Target, a DUF1249 domain-containing protein from a Gammaproteobacteria bacterium: MKTLPKTSTHLNVCGSNFFKLRKLLQDFEGPRKSFEKSISKNEKVLIKFNLLSKTKHTLTYEVKHIHPEDSLNDFLIRFCVFIDAKMVEVISFQGEKPFPFYIKNKSVLQSSDEKHQQNTFFFDLLENLLTFAEEIIE

Starting design, a 94-residue minibinder: SVEEEIERVKREIHRELLRRLAKRLGFSEEQIKEVEGVGEDFEKVRDKLVEIVKKSGLANKDSLFIVYQMPAMFKFQVRRSARRFERAYRAENQ

In silico complex, binder last:
Amino acid sequence: MKTLPKTSTHLNVCGSNFFKLRKLLQDFEGPRKSFEKSISKNEKVLIKFNLLSKTKHTLTYEVKHIHPEDSLNDFLIRFCVFIDAKMVEVISFQGEKPFPFYIKNKSVLQSSDEKHQQNTFFFDLLENLLTFAEEIIE
Amino acid sequence: SVEEEIERVKREIHRELLRRLAKRLGFSEEQIKEVEGVGEDFEKVRDKLVEIVKKSGLANKDSLFIVYQMPAMFKFQVRRSARRFERAYRAENQ
Repeated sequence: MKTLPKTSTHLNVCGSNFFKLRKLLQDFEGPRKSFEKSISKNEKVLIKFNLLSKTKHTLTYEVKHIHPEDSLNDFLIRFCVFIDAKMVEVISFQGEKPFPFYIKNKSVLQSSDEKHQQNTFFFDLLENLLTFAEEIIE
Repeated sequence: SVEEEIERVKREIHRELLRRLAKRLGFSEEQIKEVEGVGEDFEKVRDKLVEIVKKSGLANKDSLFIVYQMPAMFKFQVRRSARRFERAYRAENQ
């Protein structure tokens, strides 16, 4: 059996991410603007989701994992939720810079493959959070 | 060849990411070499990291989350960085 085209695989990941997000952030379509997840009760929030904007049909969020001591696993992801289509798509990824550094002074366009890699990373992140995280409610 | 350079870059990025992660987790040089000896299979590396973290008394939910996130972060970083290197390398050698 032949593998699905990259575009079809990309759409499947974005659809899966919607349902994982909905499971993780209960009632995220409601009035609550911030969701915090922690693996340990004794630690500050490791992962925070913040609503940035909301329209009738879309939600824009950011999620961050930032450690003050080391940037290796730091990330800031902005993503859009398309409510009617039941899809989530990463719109920006900020984290550890690509290696090697000599290319950071050149304009290099993001490929469609890189966009898919960002949404695949988000898929894995949501799965890890569903497995390990506990919500901190105030 | 371009392909050989890309593969060399992937190995270098993998090694650098692994050493940074191991140092963040508080590993000794001997423990770092132990993990490096597993090779570049993300799941085998993750399993070795888990083993060392637990054996060394460094296990907690934060360190285990970081280790479990390693395959996703390494795959993303290696692939993204190698792709950008390839594009820059090809543009420079035209």

All structures and outcomes here are computed rather than measured, with each effect judged by comparing predicted interfaces.

## Variant 1: I13M

I13, on the binder's first helix, just grazes the target's F99. With methionine there, predicted binding is weaker than for the starting design. The variant has no reliable placement on the target, and so slight an original contact does little to explain the loss.

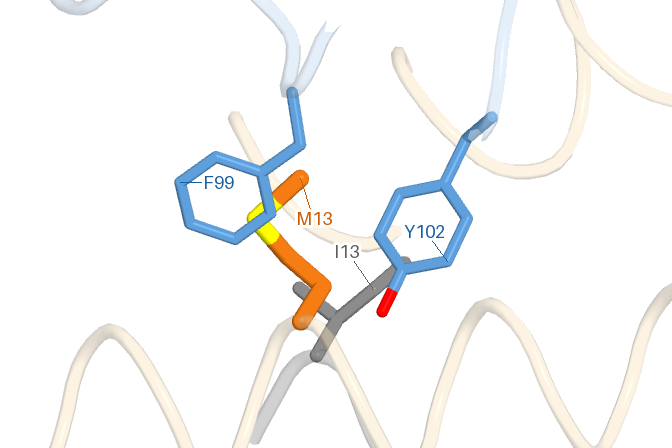
I13M near the target's F99 and Y102, with the old side chain in gray, the new one in orange and target residues in blue. Here and below, any dashes link polar atoms that lie close in one sampled model; the description keeps to bonds found in a majority of the models.

## Variant 2: A72M

The binder's A72, on its fourth helix, rests against F121 and D124 on a target helix. Predicted affinity falls when it becomes methionine, so the starting design stays. The complex is too uncertain to show new contacts, but the helices probably approach too closely here to admit a long side chain.

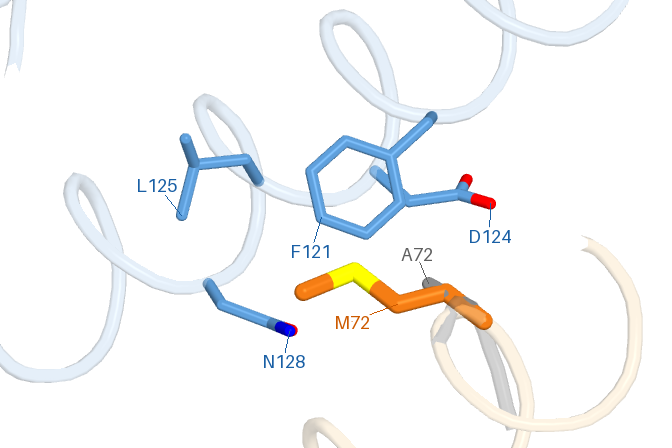
A72M with the target's F121, D124, L125 and N128.

## Variant 3: R20I+Q69Y+M73H

In the binder, R20 forms a salt bridge with the target's E96, Q69 lies on the target's L125 and hydrogen-bonds to its N128, and M73 contacts the target's N73 and F121. The three replacements together are computed to be strongly unfavorable, and no dependable pose emerges. Removing a charge, enlarging a polar contact and putting histidine against an aromatic surface could each cost something, but their effects cannot be separated.

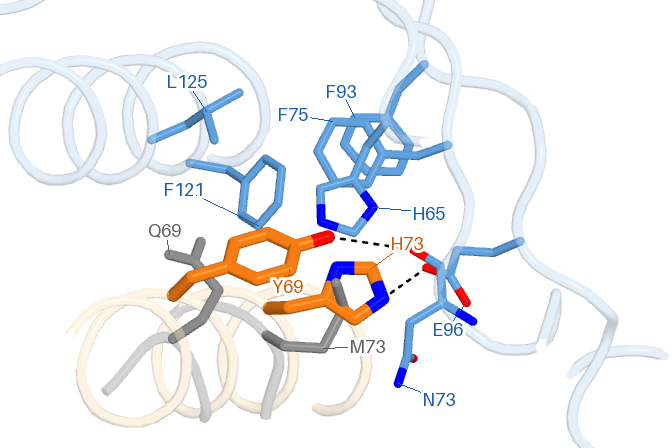
Q69Y and M73H among target residues including N73, F75, F121 and L125.

## Variant 4: K10R

K10, on the binder's first helix, makes no consistent contact with the target. Arginine here is predicted to boost binding, and this variant becomes the best design so far. R10 has no lasting contact either. Elsewhere, the binder's R24 gains packing against the target's L72, while its R20 loses the salt bridge to the target's E96. Any benefit seems indirect, and the contacts do not explain it.

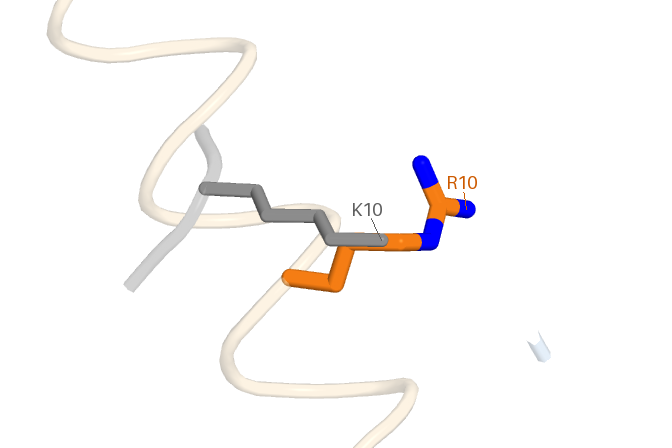
K10R, with no target residue close enough to be drawn.

## Variant 5: M73F

In the K10R design, the binder's M73 lies against the target's F75 and F121. Predicted affinity is much lower with phenylalanine, and the binder's position becomes uncertain. An aromatic ring looks like a natural partner for these residues, but it is less adaptable than methionine and may not fit with the binder seated as it is.

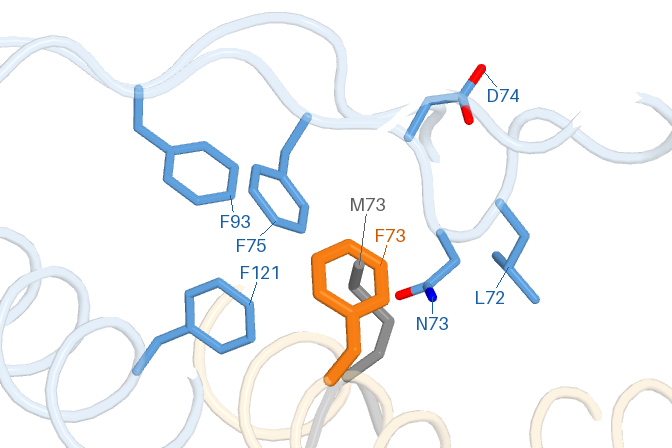
M73F with target residues including N73, F75, F93 and F121.

## Variant 6: E16F

The binder's E16, on the first helix, leans against F99 in a target loop. Replacing it with phenylalanine is predicted to diminish binding sharply relative to the K10R design. There is no trustworthy pose to inspect, so why the prospect of pairing two rings fails to help here is unclear.

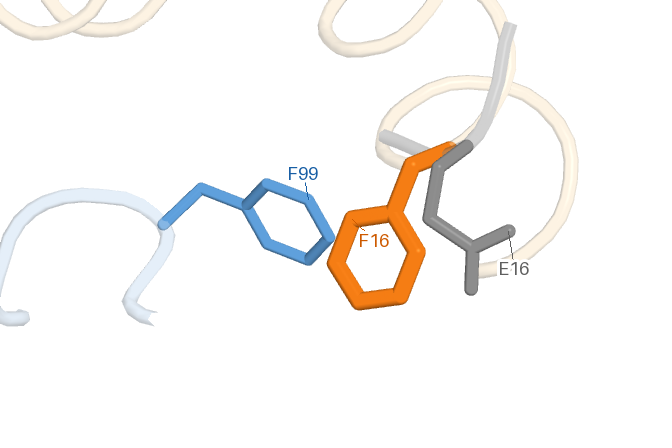
E16F beside the target's F99, with the variant laid onto the earlier design's pose.

## Variant 7: E16F+M70R+M73F

The two phenylalanine replacements now come together with a change at the binder's M70, which only brushes the target's N73. As before, binder E16 starts against target F99, and binder M73 against target F75 and F121. Predicted binding is stronger, and all three replacements join K10R in the best design so far.

The binder shifts on the target. Its R70 forms a salt bridge with the target's E43 and lies against N73, its F73 nestles among the target's N73, F75 and F121, and its F16 lightly touches the target's L72. On the first helix, V9 and I13 pick up the target's F101 and P98, and R20 pairs with the target's D70 while leaving F99. Binder R24 comes away from target L72, and binder F65 from target I39. Since each phenylalanine was very unfavorable alone, the new salt bridge may favor a seating that accommodates them.

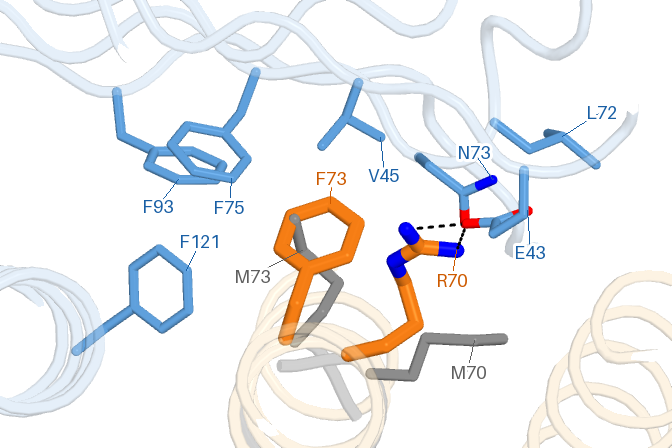
M73F and M70R with target residues including E43, N73, F75 and F121.

## Variant 8: Q69E

The binder's Q69 sits on the target's L125. Glutamate keeps nearly the same shape but adds a negative charge. Predicted affinity falls steeply against the best design so far, and no clear binding arrangement remains. A carboxylate is probably costly to shield from water beside leucine, particularly with the target's acidic D124 next in the helix.

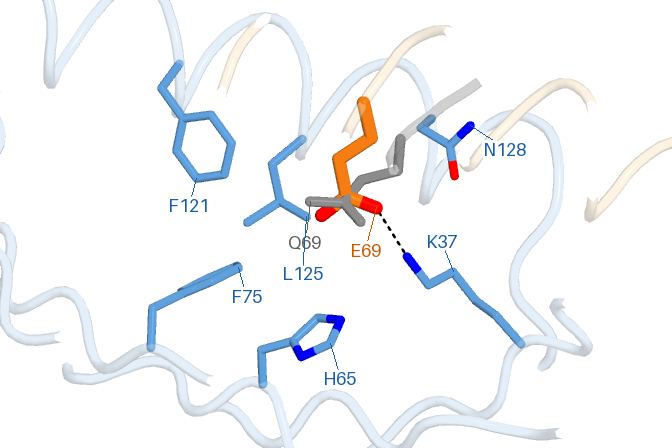
Q69E with target residues including F121, L125 and N128.

## Variant 9: R70M

This replacement restores the binder's original methionine in place of R70, which pairs with the target's E43 and contacts its N73. Predicted binding is far weaker, so arginine stays. The variant has no well-defined pose, but it does isolate R70: with both new phenylalanines present, this design depends on it. The likely reason is the salt bridge, which methionine cannot make. Whether arginine would help without the phenylalanines is untested.

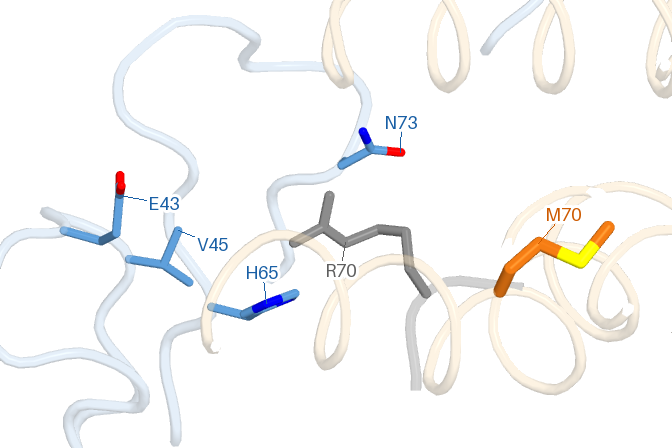
R70M with the target's E43, V45, H65 and N73.

## Variant 10: L64E+F65L+Q69I

These binder residues lie early in the fourth helix. L64 contacts the target's F132, F65 is surrounded by the target's K37, I47, N128, L129 and F132, and Q69 meets the target's L125. The combination is computed to be highly unfavorable, leaving the complex unresolved. A charge beside the target's F132 and a smaller side chain in the hollow that held the binder's F65 are both plausible causes, though no single replacement can be blamed.

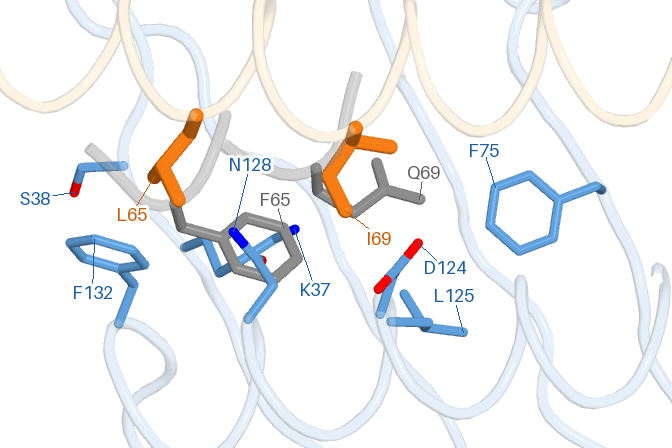
F65L and Q69I with target residues including K37, L125, N128 and F132.

## Variant 11: Y68W

The binder's Y68 rests on F132, near the end of the target's last helix. With tryptophan, predicted affinity is far lower, and the binder cannot be placed with confidence. The contact would still be aromatic, so the trouble may be the wider double ring or the loss of the hydroxyl.

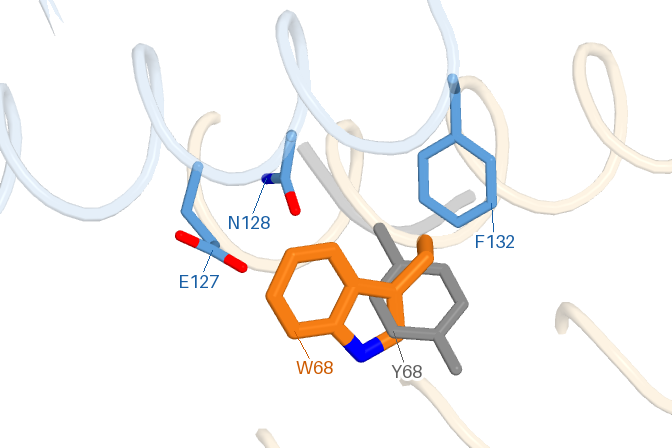
Y68W near the target's E127, N128 and F132, with the variant laid onto the earlier design's pose.

## Variant 12: D62V+F73M+V78S

The binder's D62 forms a salt bridge with the target's K37 and a hydrogen bond to the backbone of its S38. Binder F73 contacts the target's N73, F75 and F121, while binder V78 only skims the target's P98. Together the replacements are predicted to diminish binding greatly, and they yield no credible pose. Valine can make neither of aspartate's polar interactions, which is one possible cause, but the other two changes may contribute.

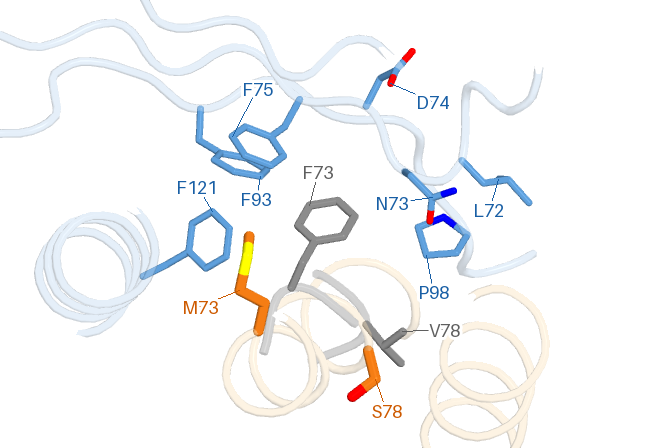
F73M and V78S with target residues including F75, P98 and F121, the variant laid onto the earlier design's pose.

## Variant 13: A72H

In the best design so far, the binder's A72 makes only light contact with the target's F121 and D124. Predicted affinity drops a long way with histidine, and the pose is again uncertain. Two chemically different, larger side chains have now been unfavorable here, which suggests that alanine's value lies in being small.

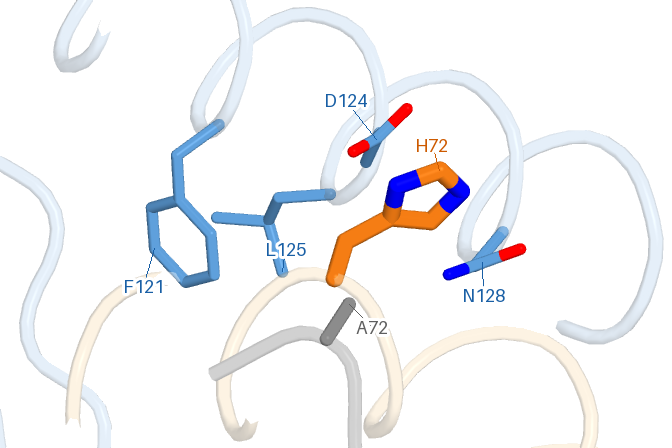
A72H near the target's F121, D124, L125 and N128, with the variant laid onto the earlier design's pose.

## Variant 14: I13L+F73L+R80Y

The binder's I13 now lies along the target's P98, F99 and P100, and its F73 sits among the target's N73, F75 and F121. Its R80 contacts the target's F93 and pairs with E114. Predicted binding is much weaker for this variant, which has no convincing placement. It gives up both a ring in the middle of the interface and a positive charge facing an acidic residue, and either could matter.

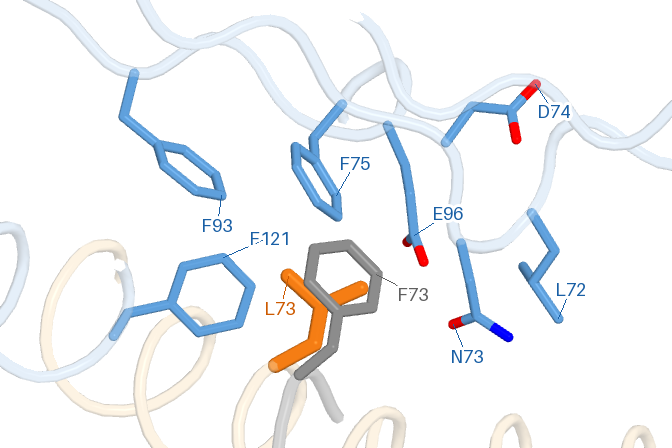
F73L with target residues including N73, F75, F93 and F121.

## Variant 15: I13L

Here the binder's I13, against the target's P98, F99 and P100, is replaced alone. Predicted affinity is essentially unchanged, and isoleucine is kept. L13 retains the target's two prolines but loses F99, so this loop appears to accept either branched hydrophobic side chain. That points to F73L, R80Y or both as the likelier source of the previous variant's loss.

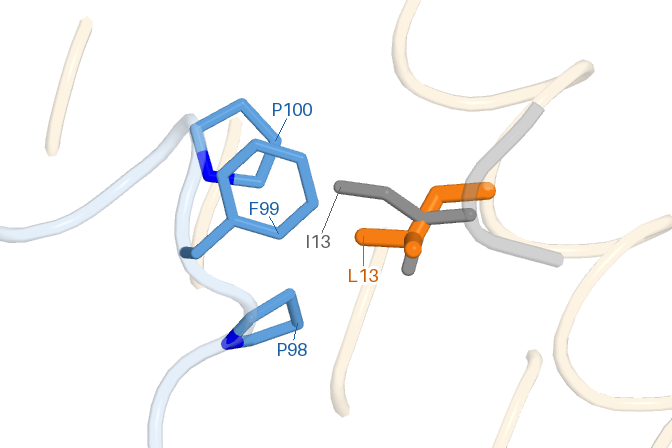
I13L with the target's P98, F99 and P100.

## Variant 16: P71F

P71 lies within the binder's fourth helix and has no persistent contact with the target. Predicted affinity rises markedly with phenylalanine, making this the best design so far.

F71 does not engage the target either, but the pose shifts. The binder's R20 switches its salt bridge from the target's D70 back to E96, its R24 regains the target's L72, and the backbone of its Y68 hydrogen-bonds to the target's N128. Binder V9 and I13 lose target F101 and P98, respectively. Proline lacks the amide hydrogen that a regular helix needs, so removing it plausibly lets the main binding helix sit better. No other residue was tried here, so the ring's own contribution is unknown.

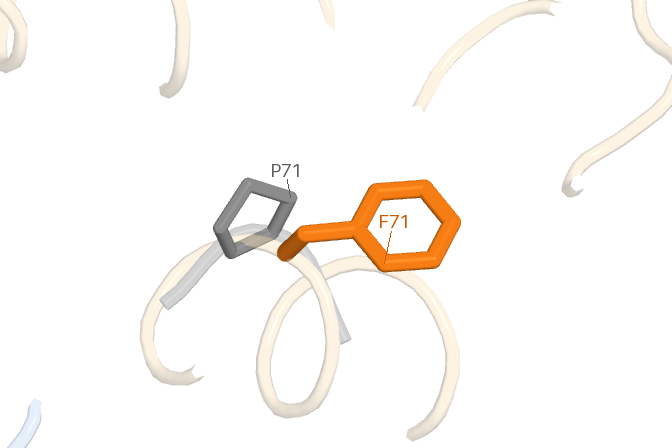
P71F, with no target residue near enough to be shown.

## Variant 17: K61R

The binder's K61, early in the fourth helix, makes glancing contact with the target's K37 and F132. Arginine leaves predicted binding about the same and is not carried forward. R61 lies against the target's F132 and hydrogen-bonds to its backbone, but also brings positive charge close to the target's K37. Farther along, binder R84 gains contact with target V108, and binder R87 loses its salt bridge to target E114. These gains and losses may simply cancel.

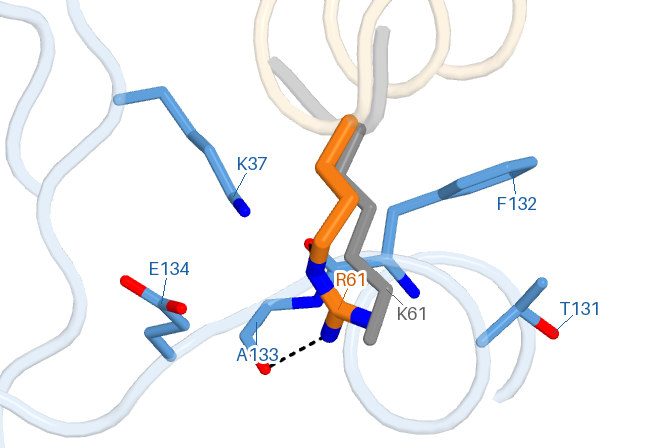
K61R with target residues including K37, T131 and F132.

## What the predictions favor

The best design overall carries K10R+E16F+M70R+P71F+M73F. Its predicted binding is far stronger than the starting design's, and its interface is modelled with confidence.

Final design: SVEEEIERVRREIHRFLLRRLAKRLGFSEEQIKEVEGVGEDFEKVRDKLVEIVKKSGLANKDSLFIVYQRFAFFKFQVRRSARRFERAYRAENQ

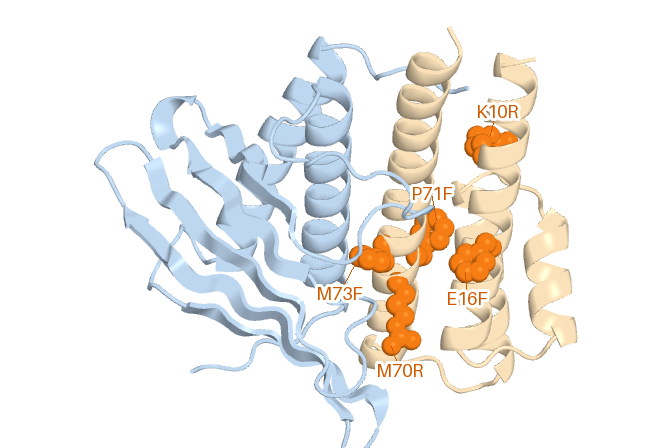
The final complex, with the target in pale blue, the binder in pale orange and side chains that differ from the start as orange spheres.

The predictions favor a long, proline-free binding helix with a hydrophobic middle. Binder L64, F65 and Y68 gather around the target's F132, I66 meets the target's I39 and V45, and F73 and F76 cover the target's F121. Between them, binder position 69 does best as neutral glutamine, reaching the target's L125 and N128, and position 72 as small alanine. On the first helix, position 13 accepts isoleucine or leucine against the target's loop around P100.

Complementary charges frame this core. Binder D62 pairs with the target's K37, while binder R20, R24, K75 and R83 meet the target's E96, D70, D124 and D113, respectively, and binder R84 and R87 share the target's E114. These pairs were not tested singly. The phenylalanines at binder positions 16 and 73 were favorable only in a combination with R70, although its salt bridge to the target's E43 is not among the final contacts.

The predictions argue against bulk at binder position 72, negative charge at 69, tryptophan at 68 and methionine at 13, and against assuming that an aromatic ring will help just because it faces another. Residues off the interface deserve attention too, since the replacements at 10 and 71 both raise predicted affinity without steady target contact.